# Refining a minibinder against a Boseongicola thioesterase superfamily protein

The target is a thioesterase superfamily protein from Boseongicola.

Target sequence: MYPYFRALYFMAKARKMPKIGLYDWHVATHRAWPWDTDLFGELNHGRILTLFELDRWAATTRMGIVSHVIKQRLMFPVAGVSVRYRKRIPTWQTYRVQTRFVGFDDRFTYAEQSMWQGSTCMNHLLLRAAIKDKNGTIKPSDFLERNGYAAEQPPMPDWAQNWIDAEATRPWPPEGGPKIDN

Starting binder: MDKEIERLAEKIDKEYEESMKEVKELKKQAKGLPPPQRKIMDEAIEEMMEALADMYEFMKEILIELLKEEKKQ

Backbone model:
Amino acid sequence: MYPYFRALYFMAKARKMPKIGLYDWHVATHRAWPWDTDLFGELNHGRILTLFELDRWAATTRMGIVSHVIKQRLMFPVAGVSVRYRKRIPTWQTYRVQTRFVGFDDRFTYAEQSMWQGSTCMNHLLLRAAIKDKNGTIKPSDFLERNGYAAEQPPMPDWAQNWIDAEATRPWPPEGGPKIDN
Amino acid sequence: MDKEIERLAEKIDKEYEESMKEVKELKKQAKGLPPPQRKIMDEAIEEMMEALADMYEFMKEILIELLKEEKKQ
């Protein structure tokens, strides 16, 4: 509930900004509110993921995708996240969030985000999400074709491709866990 | 009148009312802040209330557009 109205707020602000392409950067300035910070008066690491999600909806709004979401009942369930936390953002300070969609493979779409103060990068996220409609999971290429987008994507950065390759070797379910005997 | 349309419109109205309740709760919490911080938060809260009203109208516009598309078929 609290995140819901914040998503609408971020989207409303984004609607007033110029339209962008699917792979263009969306940049927005925010304030670190007391309810987003931990006991040390800094943005909470889990709340940072929520704040990134809000700006993905802002970026999606600027791309003109929201009407497709509503009409086709699209969902973008998150399937994986990698985050670096280097510097903390104190309560009441402003910060800039940068968001872009990096590309896609046959299963997922990928996003890159970071938070900044001036020229200092505070954190960095790589995320992958599935695309679902009312009938189930759809390939990202099918989503693009259905909605009249070009099939071509920018090259996947090497660092992102390396993460994707490493994730492919990670077992599911996890192996070698503790034995639960007594 | 289309009953599905009325149901979706009622759902949108309900979601707007609940969102406004949440923003108004933040306004009550802001009253406990020192004056400089309260001013910053009050201005953000007013912006949030305006944004919610704008998004409500936008979502209703999309619903109307969807209904026009369905009637053309």

All structures and effects on binding described here are computed predictions, and none has been tested experimentally.

## The target's aromatic side chains

Problem: What happens when the binder's valine 23 goes to asparagine and glutamine 37 to glutamate, one in each helix?

Solution: The pair is predicted to weaken binding greatly, so the starting design remains the current lead. Val23 rests against target Phe5, and Gln37 against target Trp92, but the variant cannot be placed reliably. Added polarity or charge beside these rings may be costly, though neither substitution can be singled out.

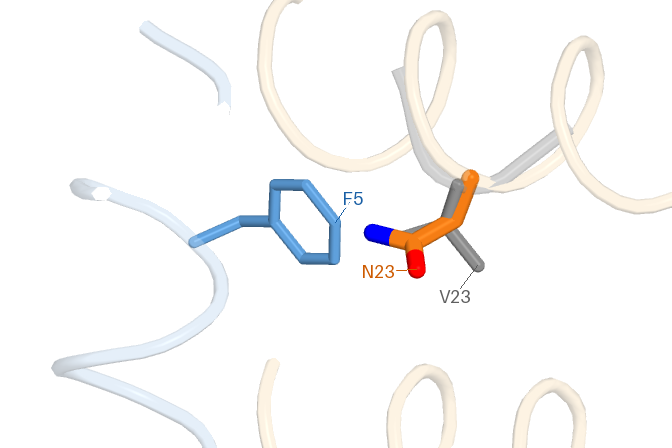
Valine 23 to asparagine, overlaid on the earlier pose near target Phe5, with the old side chain gray, the new one orange and target residues blue. In every panel, a dashed line is a polar contact in that particular model; the description keeps to bonds found in a majority of the models.

Problem: How does methionine 41 to aspartate fare in the binder's second helix?

Solution: The predicted effect is strongly negative. Met41 nestles among target Trp33, Pro34, Trp35 and Trp92, and no convincing complex forms without it. A short, charged side chain probably suits this hydrophobic cluster poorly.

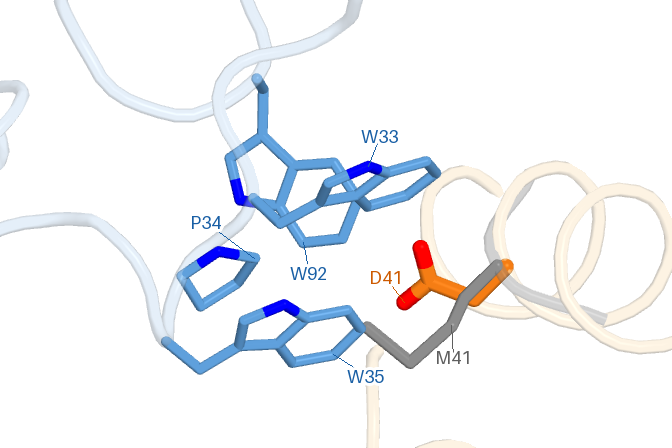
Methionine 41 to aspartate, overlaid on the earlier pose with target Trp33, Pro34, Trp35 and Trp92.

Problem: Further along that helix, what does glutamate 47 to tyrosine do?

Solution: It is predicted to weaken binding severely. Glu47 lies against target Tyr9 and hydrogen-bonds to it, whereas the variant has no dependable placement. Losing the carboxylate, adding a bulky ring, or both could be responsible.

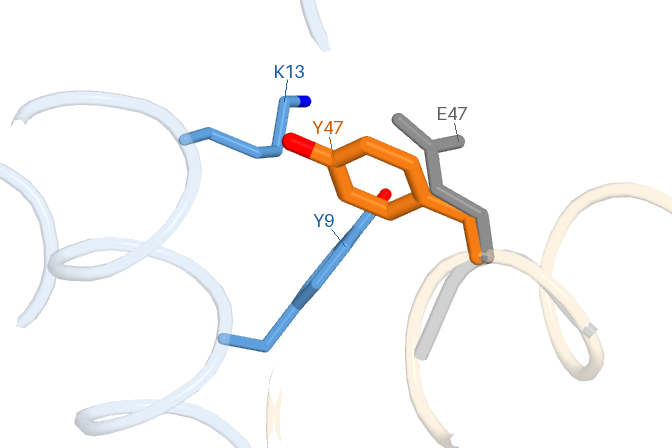
Glutamate 47 to tyrosine, overlaid on the earlier pose with target Tyr9 and Lys13.

Problem: What about the neighboring substitution, methionine 48 to isoleucine?

Solution: The predicted effect is large and negative. Met48 leans on target Tyr9, and with isoleucine the binder's position becomes uncertain. Both residues are hydrophobic, so isoleucine's branching near the backbone may be the obstacle.

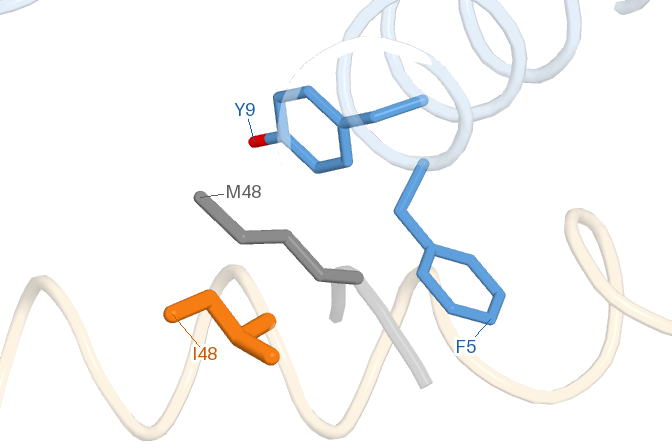
Methionine 48 to isoleucine, with target Phe5 and Tyr9.

Problem: What follows from changing the binder's glutamate 47 to aspartate?

Solution: This step is predicted to strengthen binding, and the variant becomes the current lead. Asp47 keeps the hydrogen bond to target Tyr9 and adds a salt bridge to Lys13, suggesting that the shorter acid is better positioned. Binder Leu52 also reaches target Tyr9 and binder Met55 reaches target Arg15, while binder Glu15 stops resting on target Tyr4.

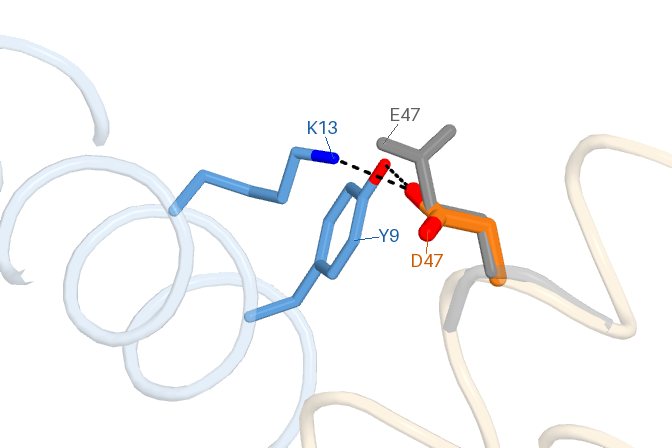
Glutamate 47 to aspartate, with target Tyr9 and Lys13.

## Toward the ends of the binder's helices

Problem: What comes of pairing valine 23 to isoleucine with leucine 66 to methionine?

Solution: The predicted effect is neutral, and the current lead stays. Ile23 touches target Phe5 as valine does, and Met66 takes over leucine's contact with target Lys71. Both remain hydrophobic, and gains and losses elsewhere may offset each other.

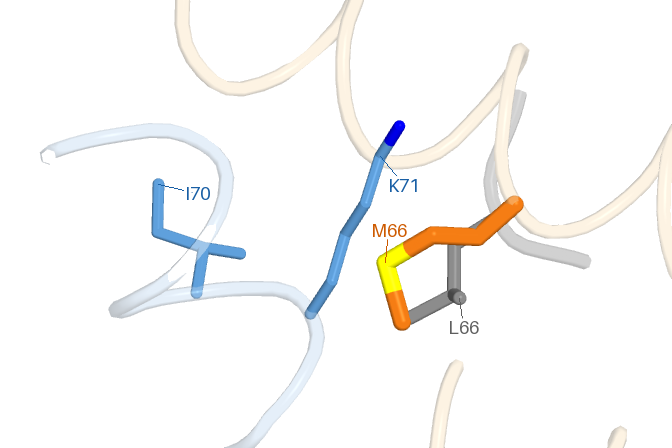
Leucine 66 to methionine, with target Ile70 and Lys71.

Problem: Near the binder's N-terminus, what does glutamate 4 to proline do?

Solution: Predicted binding is essentially unchanged, so proline is not adopted. Glu4 has no lasting contact with the target, and Pro4 only grazes target Arg73. Proline disrupts helices, but is often tolerated in their first turn.

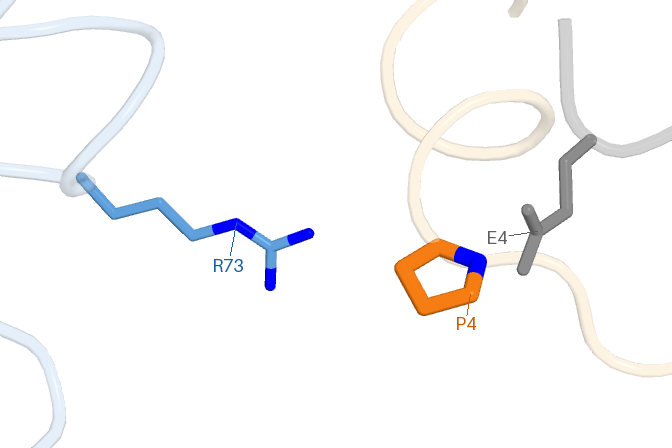
Glutamate 4 to proline near target Arg73, with the old binder overlaid on the new pose.

## Around the target's N-terminal helix

Problem: How does leucine 52 to methionine fare, midway along the binder's second helix?

Solution: It is predicted to weaken binding. Leu52 spans target Phe5, Leu8 and Tyr9, but Met52 reaches only Phe5, and binder Tyr56 loses touch with target Leu8. Leucine's compact, forked tip probably fits this space better.

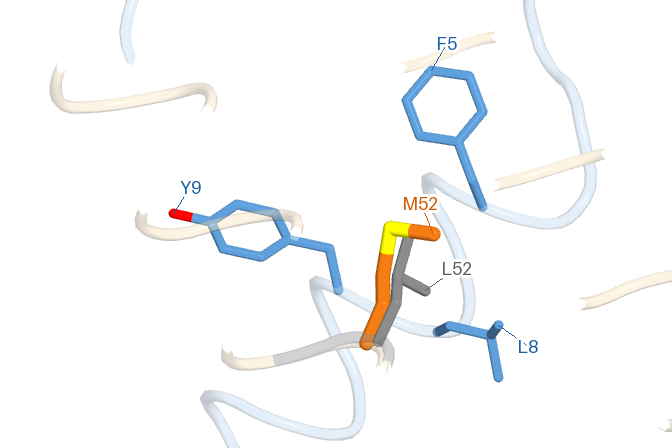
Leucine 52 to methionine, with target Phe5, Leu8 and Tyr9.

Problem: And leucine 52 to phenylalanine?

Solution: Here the predicted effect is strongly negative. Phe52 keeps all of leucine's partners, yet binder Val23 loses target Phe5, and binder Met41 loses target Pro34 and Trp92. The ring may be too large, shifting the binder despite intact local contacts.

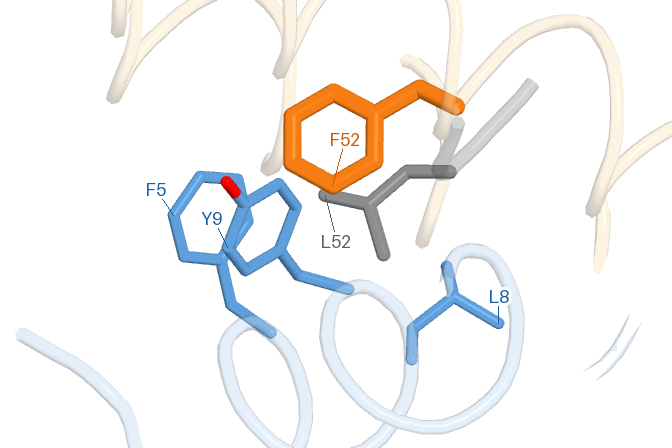
Leucine 52 to phenylalanine, with target Phe5, Leu8 and Tyr9.

Problem: In the binder's first helix, what does glutamate 18 to leucine do?

Solution: The substitution is predicted to make little difference and is left behind. Neither side chain consistently meets the target, so the hydrophobic surface presumably has nothing to cover.

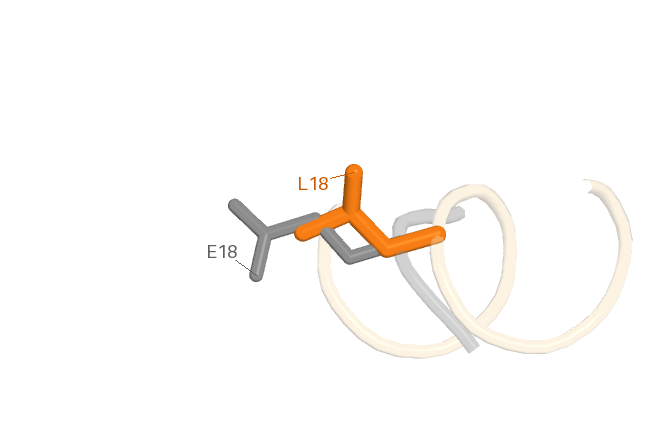
Glutamate 18 to leucine, with no target residue close enough to show.

Problem: One turn along, what about glutamate 22 to isoleucine?

Solution: This is predicted to weaken binding sharply. Glu22 lies against target Phe5, and the variant yields no trustworthy complex. The contacts do not explain why, although glutamate's flexible stem and water-friendly tip may suit the spot better than a branched hydrocarbon.

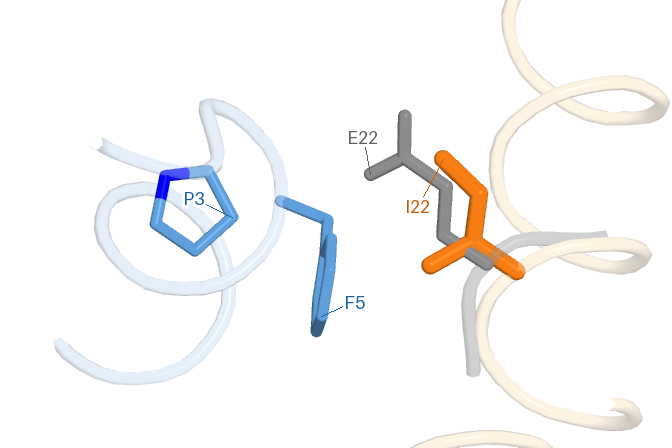
Glutamate 22 to isoleucine, overlaid on the earlier pose with target Pro3 and Phe5.

Problem: What happens with the binder's methionine 48 to serine?

Solution: The predicted effect is negative, and methionine stays. Ser48 still touches target Tyr9, but binder Leu52 loses that ring, and binder Met41 loses target Pro34 and Trp92. Serine may leave space unfilled, and new polar contacts elsewhere do not appear to compensate.

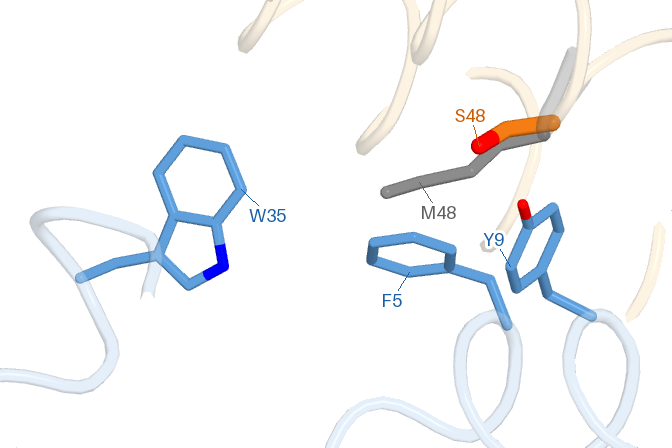
Methionine 48 to serine, with target Phe5, Tyr9 and Trp35.

## From the target's tryptophans to its lysines

Problem: Early in the binder's second helix, how does isoleucine 40 to leucine fare?

Solution: It is predicted to strengthen binding and joins Asp47 in the current lead. Both side chains rest on target Arg31 and Trp33, so the contacts offer no explanation. Leucine's greater preference for helices, or a subtly better fit, may contribute.

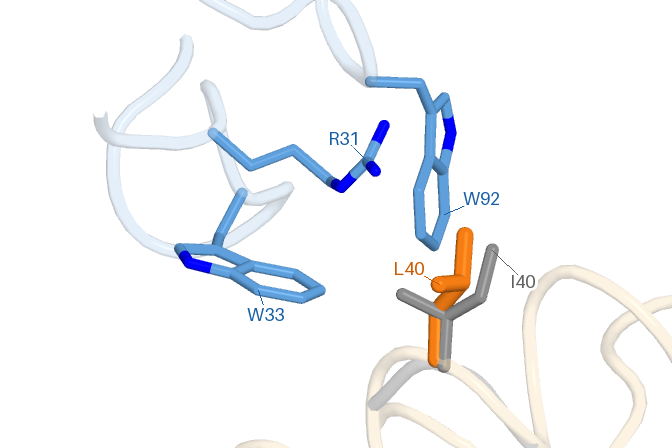
Isoleucine 40 to leucine, with target Arg31, Trp33 and Trp92.

Problem: Late in the binder's first helix, what does leucine 26 to methionine do?

Solution: The predicted effect is negligible, and leucine is retained. Either residue bridges target Phe5 and Trp35, suggesting some latitude in hydrophobic shape. Binder Asp54 loses its salt bridge to target Lys16 without evident cost.

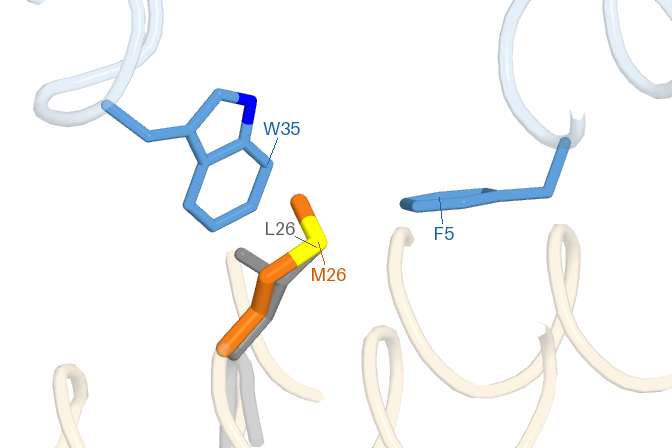
Leucine 26 to methionine, with target Phe5 and Trp35.

Problem: What does the binder's methionine 48 to phenylalanine bring?

Solution: This step is predicted to weaken binding drastically. With a ring replacing the methionine against target Tyr9, no reliable arrangement emerges. Alongside isoleucine and serine, this suggests that a long, flexible chain fits best, and that awkward bulk costs more than missing bulk.

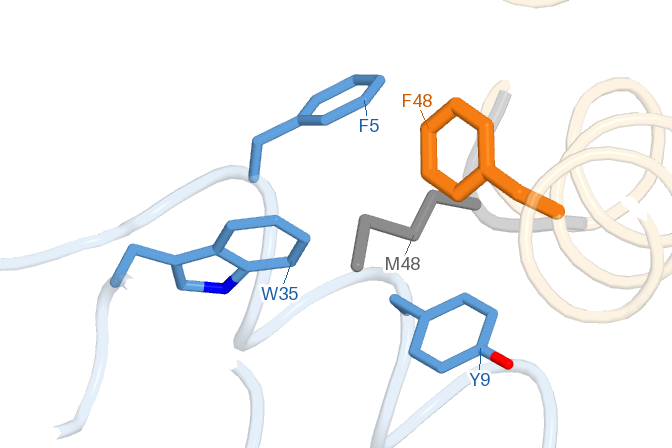
Methionine 48 to phenylalanine, with target Phe5, Tyr9 and Trp35.

Problem: What if the binder's leucine 52 to methionine is combined with isoleucine 62 to valine?

Solution: Together their predicted effect is negative. Met52 keeps target Phe5 and Leu8 but misses Tyr9, while Val62 adds target Ser67 and Lys71 to isoleucine's contact with Ile70. Met52 alone is also unfavorable in the earlier step, making it the likelier cause, though valine's own effect is unknown.

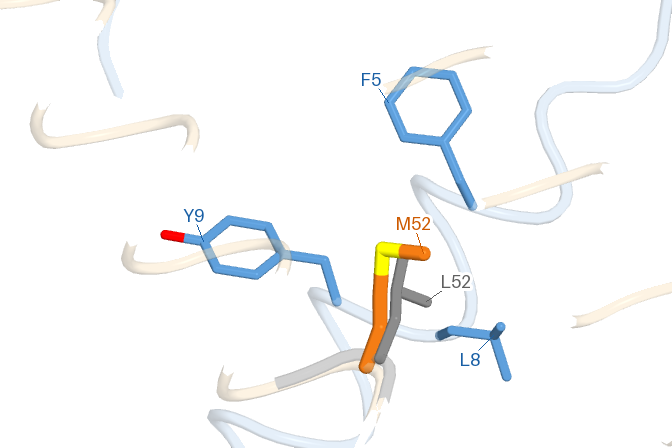
Leucine 52 to methionine, with target Phe5, Leu8 and Tyr9.

Problem: What results from leucine 33 to tyrosine in the binder's loop, with alanine 44 to histidine in its second helix?

Solution: The pair is predicted to strengthen binding, and both enter the current lead. Tyr33 keeps leucine's contact with target Trp92 and adds Pro34. Where Ala44 meets only target Trp33, His44 hydrogen-bonds to that residue and lies against it, Tyr9 and Trp35. Binder Ile45 now touches target Trp35 too. The new rings plausibly cover more of this aromatic surface, but their contributions cannot be separated.

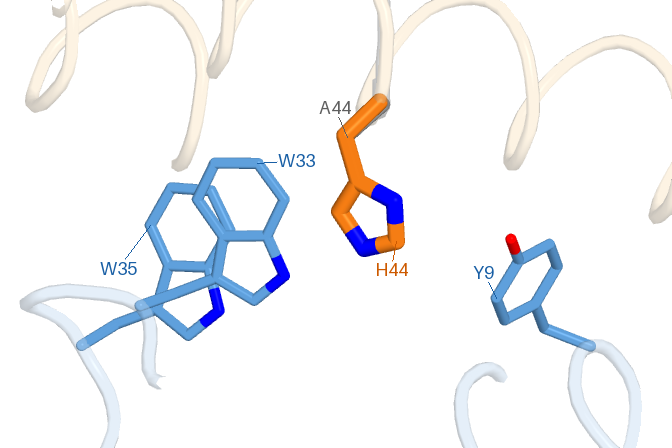
Alanine 44 to histidine, with target Tyr9, Trp33 and Trp35.

Problem: How do the binder's glutamate 15 to glutamine and aspartate 54 to glutamate fare together?

Solution: Predicted binding stays about level, so neither is kept. Position 15 makes no persistent target contact either way. Glu54 forms a salt bridge with target Lys16, which Asp54 only brushes, but competition from water may limit its value.

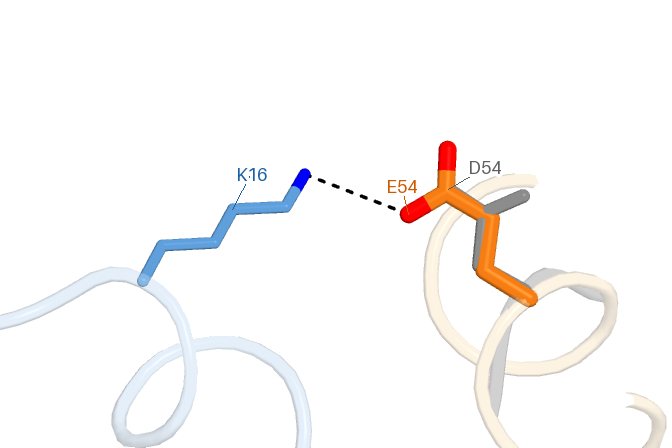
Aspartate 54 to glutamate, with target Lys16.

## The whole interface

The best design overall carries leucine 33 to tyrosine, isoleucine 40 to leucine, alanine 44 to histidine and glutamate 47 to aspartate. Its interface is modeled with confidence, and it is predicted to bind far more strongly than the starting design.

Final binder: MDKEIERLAEKIDKEYEESMKEVKELKKQAKGYPPPQRKLMDEHIEDMMEALADMYEFMKEILIELLKEEKKQ

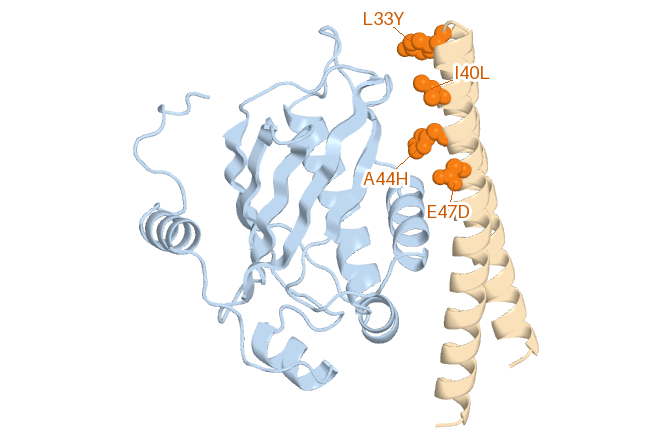
The final complex, with the target pale blue, the binder pale orange and the side chains that differ from the start as orange spheres.

The predictions favor close coverage of the target's Trp33, Pro34, Trp35 and Trp92 by binder Met41 and Leu40, together with the Tyr33 and His44 pair. Along the target's N-terminal helix, they favor flexible Met48 against Tyr9, compact Leu52 across Phe5, Leu8 and Tyr9, and a short acid at binder position 47 linking Tyr9 and Lys13. Beside target Phe5, they support keeping Glu22 and allow similar hydrophobic residues at positions 23 and 26.

They disfavor aspartate at binder position 41, isoleucine at 22, rings at 47, 48 or 52, isoleucine or serine at 48, methionine at 52, and the pairing of Asn23 with Glu37. The substitutions tried at peripheral positions, including an added salt bridge to target Lys16, offer little predicted gain.